User: The target is a DUF4065 domain-containing protein from Capnocytophaga.

Target sequence: MSYNVNQVANWLIEKANNADNGDSITNLKLQKLLYYMQGYYLAVFGKPLFEEDIEAWQYGPVVPKSYDKFSTYGKGVLMPTSEGVASFKEEEEELLNEVFEVYNDYSAVGLMHKTHNEPTWKETPIGKGNVISKEKMSKYFATKIDWNA

Starting antibody Fv, numbered sequentially along each chain: VH: DVQLQESGPSLVKPSQTLSLTCSVTGDTDKQPTLSWIRKFPGNRLEYMGFVNEKGQNPYNPSLKSRISITRDTSKNQYYLDLNSVTTEDTATYYCANFFARYWGQGTLVTVSA VL: DIVLTQSPATLSVTPGNSVSLSCRASQSGSSLLHWYQQKSHESPRLLIKYMRKSSSGIPSRFSGSGSGTDFTLSINSVETEDFGMYFCQQPNIIPKTFGGGTKLEIK

Backbone model:
């Protein structure tokens, strides 16, 4: 029931490239957006959006497989790969659209700084191979849901 | 398409637990994320909380100590328990999917001595 | 927190006339606003999503507009079936915030 992370990345890249506003999507920004997508999806649906682990690297959370896929772009603007774009169920897409609208307004560096202050990244040792647990992500992002009355 | 139906008592005494059931039928995932929303007299809507596929229960902080939302995966049924009710809990209670695209009919619950 | 203030609380209209319902957010920042209709003895239904997009099966007389903190639902040539409650909802904070509602009633 989980999605291919590269197809999720392509969905994000297409959405960012077609947005009327917002910064260009780079590998750094993509990795932060993937982190936020996974976190809220875990909190709302109780299952992972993609199975790949997110690691705590120096510049914030990273999905290593996705990072490596786009490494040839360096710091450049990303384009979708030939793997295609994820097709989400209606309720899932509605969540991911809302997460995108909130977090795409930040720059890549802005998101990096934001993630550095979150217990998910902070409480995980920095370095390749050091996984940010899905449990920590689910618990943290559940606290970020706004219950306005 | 998804159909939701609330059931339970229409009258509950103060200090008791309000218990409601939501039955889910139709063309759905077997385990949707389901929410409870209530409408007070005067028409104010309040999002109470939801339960996800893993059974996790993120709740509205104003209700956190009193609310429990659970599910029975084998029956496609979802439950709301609201403890220690007062007359201020009198409302029409709806179940709905997380984004409130599908709503049940609603059931009026009166909390009265 | 974002507070949605709907006005007026009650709007009386003669069928055939057009009306506008107001929803004001306490903070700017999202174009994601939904409008719901609830008729007597029915559950709410989605009318307008993402500020301007009609939900499937919604008559063309319903339209949404707005920017910043001010949002409007317009109903051209109100029909008798349109009377009931109307709620705005801003979903940019998860889960969504509802407004207090506007009652549309026959004059």
């Amino acid at each position: 029931m989980s999605y291919n992370v590269n197809q999720v990345a392509n969905w994000l890249i297409e959405k960012a490239n077609n947005a009327d506003n917002g910064d260009s999507i780079t590998n750094l920004k993509l990795q932060k957006l993937l982190y936020y997508m996974q976190g809220y999806y875990l909190a709302v649906f109780g299952k992972p959006l993609f199975e790949e682990d997110i690691e705590a690297w120096q510049y914030g959370p990273v999905v290593p497989k996705s990072y490596d896929k786009f490494s040839t772009y360096g710091k450049g603007v990303l384009m979708p790969t030939s793997e295609g774009v994820a097709s989400f169920k209606e309720e899932e897409e509605e969540l991911l659209n809302e997460v995108f609208e909130v977090y795409n307004d930040y720059s890549a560096v802005g998101l990096m700084h934001k993630t550095h202050n979150e217990p998910t990244w902070k409480e995980t040792p920095i370095g390749k191979g050091n996984v940010i647990s899905k449990e920590k992500m689910s618990k943290y992002f559940a606290t970020k849901i706004d219950w306005n009355a | 398409d998804v159909q939701l139906q609330e059931s339970g008592p229409s009258l509950v005494k103060p200090s008791q637990t309000l218990s409601l059931t939501c039955s889910v039928t139709g063309d759905t995932d077997k385990q949707p994320t389901l929410s409870w929303i209530r409408k007070f007299p005067g028409n104010r809507l309040e999002y109470m909380g939801f339960v996800n596929e893993k059974g996790q229960n993120p709740y509205n902080p104003s209700l956190k100590s009193r609310i429990s939302i659970t599910r029975d995966t084998s029956k496609n049924q979802y439950y709301l328990d609201l403890n220690s009710v007062t007359t201020e809990d009198t409302a029409t209670y709806y179940c709905a999917n997380f984004f409130a695209r599908y709503w049940g009919q609603g059931t009026l619950v009166t909390v009265s001595a | 927190d974002i507070v949605l203030t709907q006005s007026p609380a009650t709007l009386s209209v003669t069928p055939g006339n057009s009306v506008s319902l107001s929803c004001r957010a306490s903070q700017s920042g999202s174009s994601l606003l939904h409008w719901y209709q609830q008729k007597s003895h029915e559950s709410p239904r989605l009318l307008i999503k993402y500020m301007r997009k009609s939900s499937s099966g919604i008559p063309s007389r319903f339209s949404g507009s707005g920017s910043g903190t001010d949002f409007t639902l317009s109903i051209n040539s109100v029909e008798t079936e349109d009377f009931g409650m109307y709620f705005c909802q801003q979903p940019n904070i998860i889960p969504k915030t509802f407004g207090g509602g506007t009652k549309l009633e026959i004059k």

Reply: All structures and changes in binding here are predictions, not measurements.

User: Round 1 makes heavy T33V, F50V and Y59V. Heavy T33 hydrogen-bonds to the target's V44 backbone, heavy F50 rests against target V44, I145 and W147, and heavy Y59's backbone bonds to that tryptophan. In what direction, if any, would binding move?

Reply: Sharply downward, by prediction, so the start remains the baseline. No reliable pose emerges. Losing two aromatic rings may remove support, but no single replacement can be blamed.

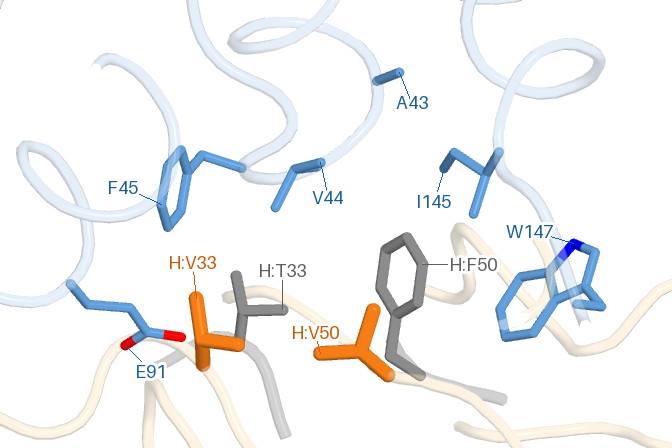
Heavy T33V and F50V overlaid on the earlier pose near target V44, I145 and W147, with old side chains gray, new ones orange and target residues blue. Dashes in these pictures mark polar contacts in a single prediction; the text follows the consensus of the predictions, so the two can differ.

User: Round 2 makes light L32M and P91L, where the old residues touch target E101 and E98 respectively. Is that favourable or unfavourable?

Reply: Strongly unfavourable in the model, and both are dropped. The complex cannot be placed confidently, so contacts offer no explanation.

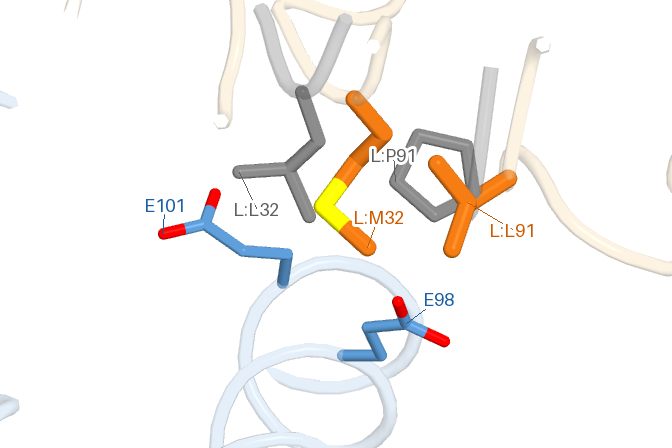
Light L32M and P91L overlaid on the earlier pose beside target E98 and E101.

User: Round 3 makes light I93L, I94F and P95Q. The first position has no stable contact, while the others cover target L95, I145 and W147. Is this a worse binder than the baseline?

Reply: No, it is predicted to bind better and becomes the baseline. Light L93 meets target Y40, E98 and V99, and light F94 meets target V102, Y103 and K144. Light residues 93 to 96 form backbone hydrogen bonds with target D146. Removing proline may let the loop settle while its hydrophobic side chains reach the helices.

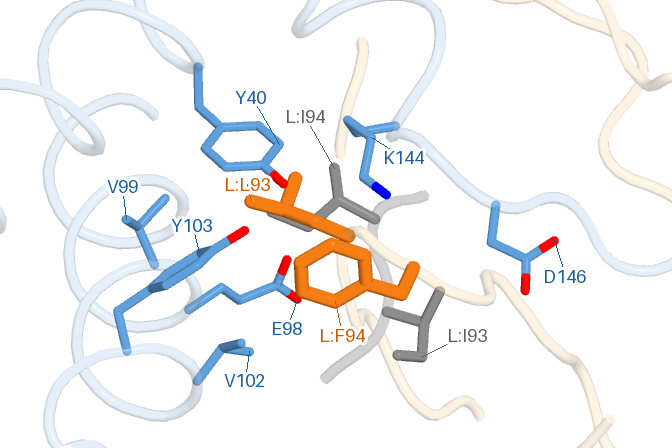
Light I93L and I94F among target Y40, V99, V102 and D146.

User: Round 4 makes heavy P58N and light S30K. The proline touches target A142, and the serine has no steady partner. Better binder, worse binder, or equivalent?

Reply: Better, as computed, and both carry forward. Heavy N58 hydrogen-bonds to target W147 and the A142 backbone, while light K30 forms a salt bridge with target D105. Either polar addition could account for the gain.

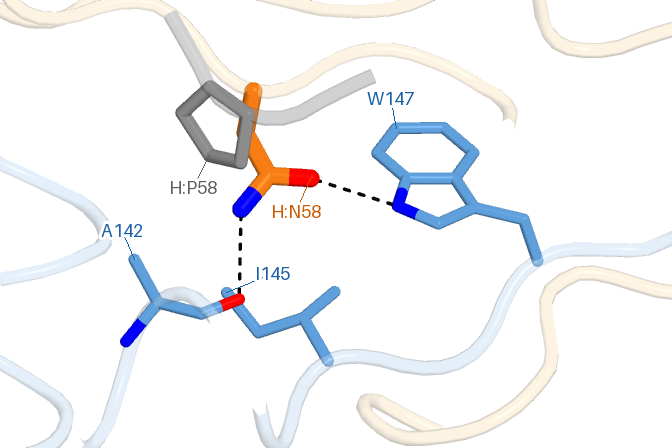
Heavy P58N beside target A142, I145 and W147.

User: Round 5 makes heavy Q31V, F98Y and F99A. The glutamine grazes target E91, to which both phenylalanines bond through their backbones. Heavy F98 touches target V44, and heavy F99 covers target E91, E94, L95 and E98. Which way, if any, does binding move?

Reply: Upward in the prediction, giving a new baseline. Heavy V31 has no lasting contact, heavy Y98 keeps its predecessor's contacts, and heavy A99 retains only target E91. Light L32 and P91 regain packing lost in the previous round. A large ring at heavy 99 seems dispensable against this acidic helix.

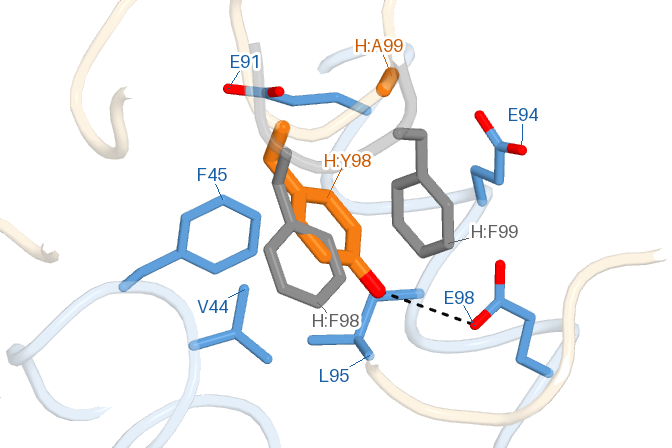
Heavy F99A and F98Y near target V44, E91, E94 and L95.

User: Round 6 makes heavy P32D, heavy Y98F and light L93F. The heavy positions contact target F45, V44 and E91, and the leucine touches target Y40, E98 and V99. Favourable or unfavourable?

Reply: Unfavourable, by prediction, so the baseline stands. Both phenylalanines add packing, and heavy D32 pairs with target K47 and K89 but sits near the like charges of E91 and E92. Heavy N52 and E53 lose bonds to the target's A43 and F45 backbones, which may help outweigh the gains.

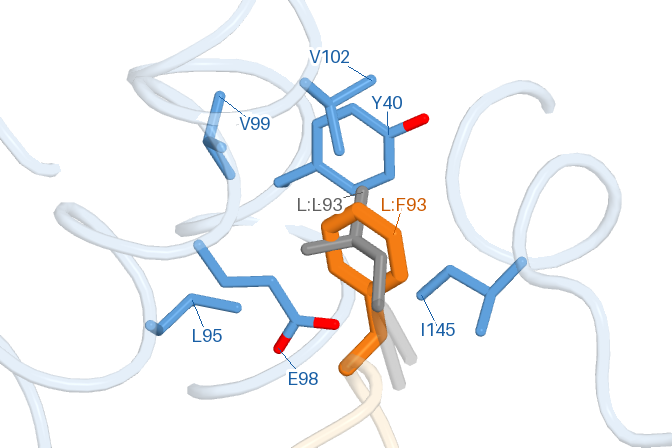
Light L93F among target Y40, E98, V99, V102 and I145.

User: Round 7 makes heavy P32V and light N92L. The proline lies against target F45, and the asparagine skims target E98. Is this a worse binder?

Reply: Yes, it is expected to bind worse and is set aside. Heavy V32 still touches target F45, light L92 remains marginal, and heavy E53 loses packing against target K47. These small shifts do not clearly explain the decline.

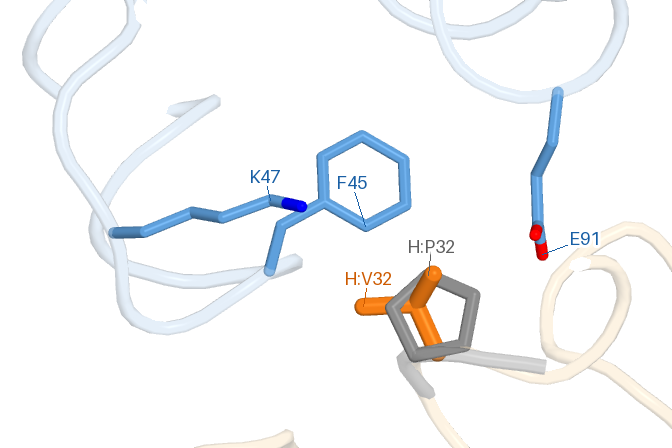
Heavy P32V beside target F45, K47 and E91.

User: Round 8 makes heavy D29G, heavy N52I and light H34W. The aspartate grazes target K89, the asparagine bonds to the target's A43 backbone, and the histidine bonds to target E94. Better, worse, or equivalent?

Reply: Far worse in the model, so nothing is kept. Heavy I52 touches target A142 instead, light W34 meets target E94 without a hydrogen bond, and heavy E53 loses its backbone bond to target F45. Trading polar anchors for hydrophobic bulk is the likely cost.

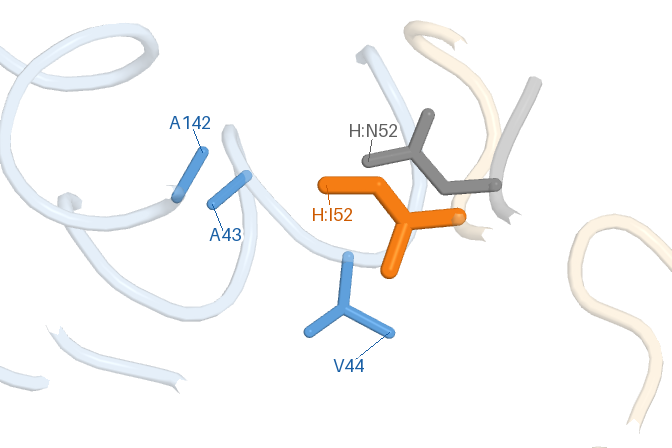
Heavy N52I near target A43, V44 and A142, with the old binder overlaid on the new pose.

User: Round 9 makes heavy Y98D, light L93P and light K96R. The tyrosine contacts target V44 and E91, the leucine covers target Y40, E98 and V99, and the lysine has no steady partner. Where does binding go?

Reply: Steeply downward, as predicted, with no trustworthy pose, and the baseline holds. Aspartate near an acidic helix could be repelled, and proline could distort the light loop.

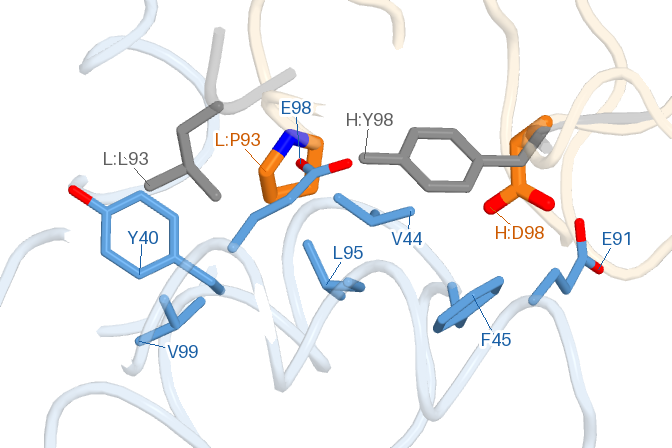
Light L93P and heavy Y98D overlaid on the earlier pose near target Y40, V44, E91 and E98.

User: Round 10 makes heavy N58M, heavy Y59W and light Q95M. The asparagine bonds to target A142 and W147, while the other two only brush the target around W147. Is this favourable or unfavourable?

Reply: Neither; it looks neutral in the prediction and is not adopted. Heavy M58 rests on target I145, and the other new residues lack stable contacts. That packing, plus a salt bridge from light K30 to target E101, may offset the lost bonds.

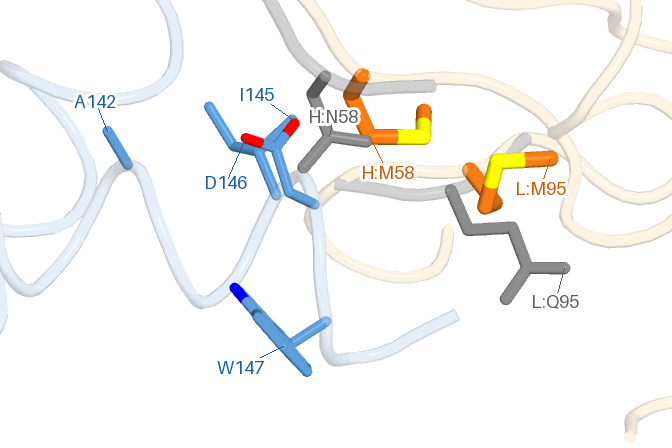
Heavy N58M and light Q95M near target A142, I145 and W147.

User: Round 11 makes heavy K30L, P32E and E53V, plus light R52S. Heavy K30 grazes target E91, heavy P32 touches target F45, and heavy E53 bonds to target F45 and K47. Light R52 has no regular contact. Does this bind worse than the baseline?

Reply: No, modelled binding improves, and all four carry forward. Heavy E32 forms salt bridges with target K47 and K89 despite nearby E91 and E92. Heavy V53 keeps the backbone bond to target F45, while heavy L30 and light S52 stay peripheral. Glutamate's reach may suit this mixed-charge patch, but aspartate makes the same bridges in round 6, so they alone cannot explain the gain.

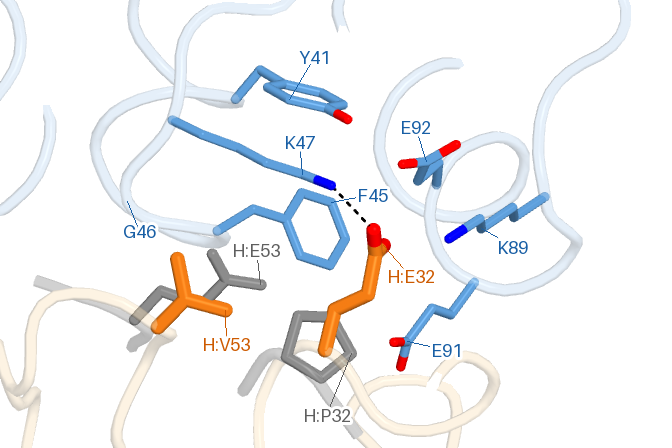
Heavy P32E and E53V near target F45, K47, K89 and E91.

User: Round 12 makes heavy Q56P, light S31Y and light L32E. The glutamine skims target L42, G46 and S138, the serine has no stable contact, and the leucine lies across target N97, E98 and E101. Better binder, worse binder, or equivalent?

Reply: Much worse, as computed, leaving the baseline unchanged. Heavy P56 and light Y31 hardly reach the target. Light E32 loses the leucine's packing and puts negative charge beside target E101, making repulsion a plausible cause.

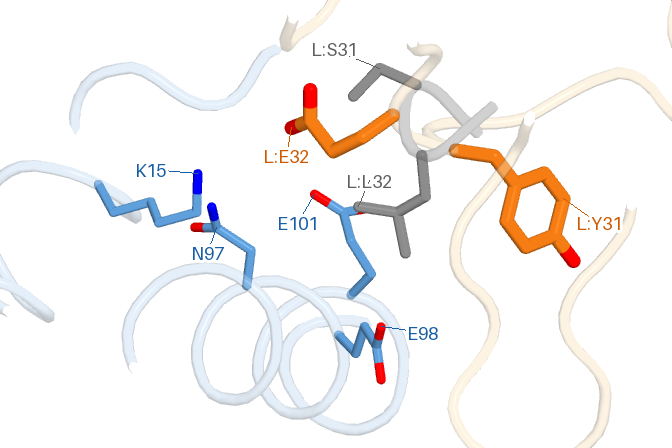
Light L32E and S31Y near target N97, E98 and E101.

User: Round 13 makes heavy T33F and Y102W, plus light N92M and T97D. Heavy T33, light N92 and light T97 hydrogen-bond to target V44, D146 and N148 respectively, and heavy Y102 has no steady partner. In what direction would binding move?

Reply: Far downward, by prediction, and none is retained. Heavy F33 lies against target V44 and F45, heavy W102 stays unengaged, and both light residues make only glancing contact. Those hydrogen bonds all disappear, and the ring at heavy 33 may also be too bulky.

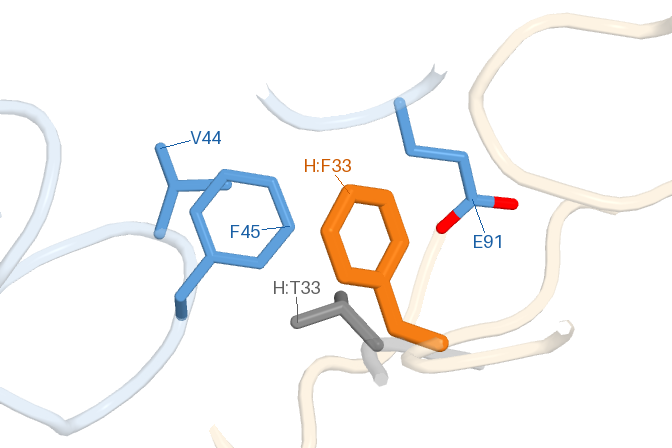
Heavy T33F beside target V44, F45 and E91.

User: Round 14 makes heavy E32K, N52G and K54Q. The glutamate pairs with target K47 and K89, the asparagine bonds to target A43, and the lysine touches target G46. Favourable or unfavourable?

Reply: Unfavourable in the model, so the baseline stays. Heavy K32 keeps only target F45, and heavy G52 scarcely reaches target V44. Heavy Q54 adds hydrogen bonds to target L42 and S138, apparently too little to replace the lost salt bridges and asparagine anchor.

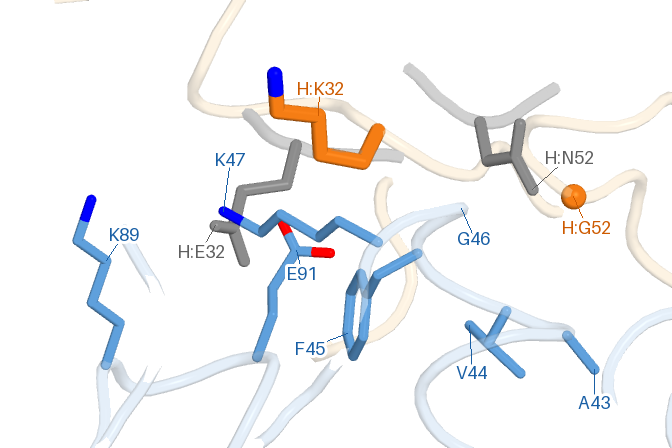
Heavy E32K and N52G near target A43, F45, K47 and K89.

User: Round 15 makes heavy T33V, heavy Q56V and light P91S. The threonine bonds to target V44 and touches F45, the glutamine skims target L42, G46 and S138, and the proline rests on target E98. Is the result a worse binder?

Reply: No, it is predicted to bind better and becomes the baseline. Heavy V33 touches target F45 and bonds through its backbone to target E91. Heavy V56 reaches target I145, and light S91 hydrogen-bonds to target E98, both plausible gains. T33V also appears in round 1, suggesting that loss depends on the accompanying replacements.

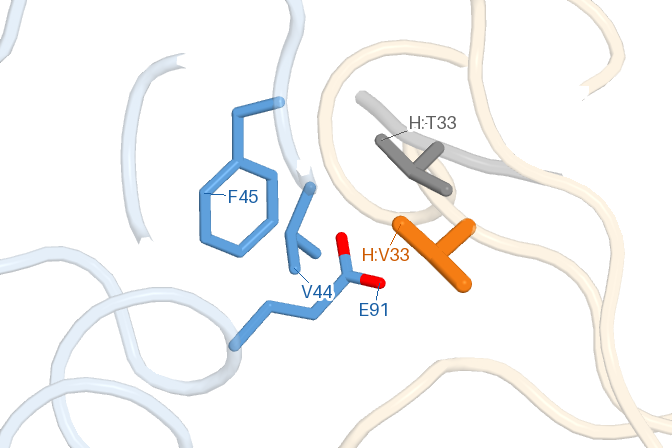
Heavy T33V beside target V44, F45 and E91.

User: Round 16 makes heavy L30Y, heavy V53G and light F94T. The leucine grazes target E91, the valine touches target F45, and the phenylalanine nestles among target Y40, V44, L95, I145 and D146. Better, worse, or equivalent?

Reply: Worse, by prediction, and it is discarded. Heavy Y30 stays marginal, heavy G53 loses contact, and light T94 keeps only target I145. The smaller side chains probably leave hydrophobic surface uncovered.

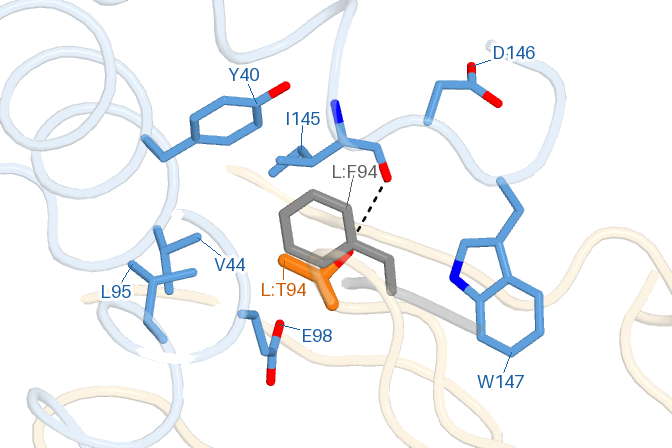
Light F94T among target Y40, V44, L95 and I145.

User: Round 17 makes heavy E32Y, N52M and N58T. The glutamate pairs with target K47, heavy N52 bonds to the target backbone at A43 and V44, and heavy N58 does so at W147. Which way does binding move?

Reply: Downward in the model, so the baseline is retained. Heavy Y32 trades the salt bridge for a hydrogen bond, and heavy T58 still bonds to the target backbone. Heavy M52 touches target V44 and I145 but loses the asparagine's bonds. Weaker polar anchoring is the likely reason.

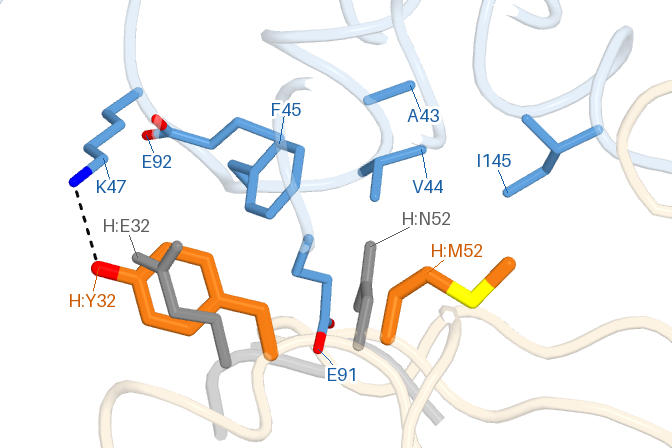
Heavy E32Y and N52M near target A43, V44, K47 and I145.

User: Which design is best overall?

Reply: The round 15 design, predicted to bind far better than the start. It combines the replacements from rounds 3, 4, 5, 11 and 15.

Final sequence: VH: DVQLQESGPSLVKPSQTLSLTCSVTGDTDLVEVLSWIRKFPGNRLEYMGFVNVKGVNNYNPSLKSRISITRDTSKNQYYLDLNSVTTEDTATYYCANYAARYWGQGTLVTVSA VL: DIVLTQSPATLSVTPGNSVSLSCRASQSGKSLLHWYQQKSHESPRLLIKYMSKSSSGIPSRFSGSGSGTDFTLSINSVETEDFGMYFCQQSNLFQKTFGGGTKLEIK

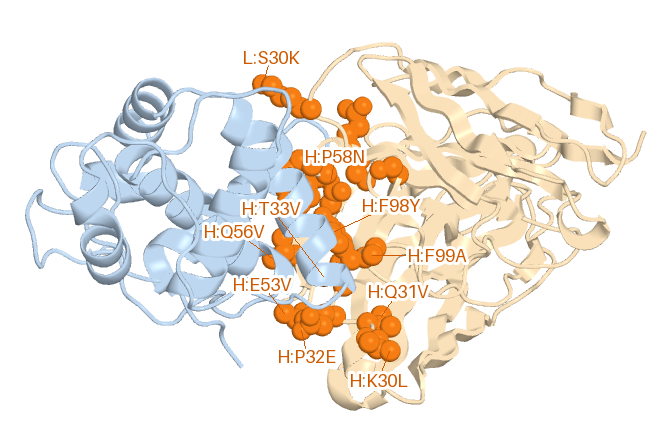
The final complex, with the target pale blue, the binder pale orange and side chains differing from the start as orange spheres.

User: What does this target want from a binder?

Reply: The predictions favour hydrophobic cover surrounded by polar anchors. Light L93 and F94 fill the surface around target Y40, V44, L95 and V99. Small heavy V33 and V53 cover target F45, while heavy F50 and V56 meet target I145.

They also favour asparagine at heavy 52, bonding to the target's A43 and V44 backbones. Every round replacing it fares worse, though always alongside other changes. Heavy 58 seems more tolerant. Heavy Y98, light H34 and light S91 supply hydrogen bonds to the acidic helix, while heavy E32, heavy R101 and light K30 pair with target K47, E90 and D105 respectively.

The predictions argue against acids at light 32 or heavy 98, a bulky ring at heavy 33, proline at light 93, and shrinking light F94 or heavy V53. Because the replacements come in groups, each preference remains an inference.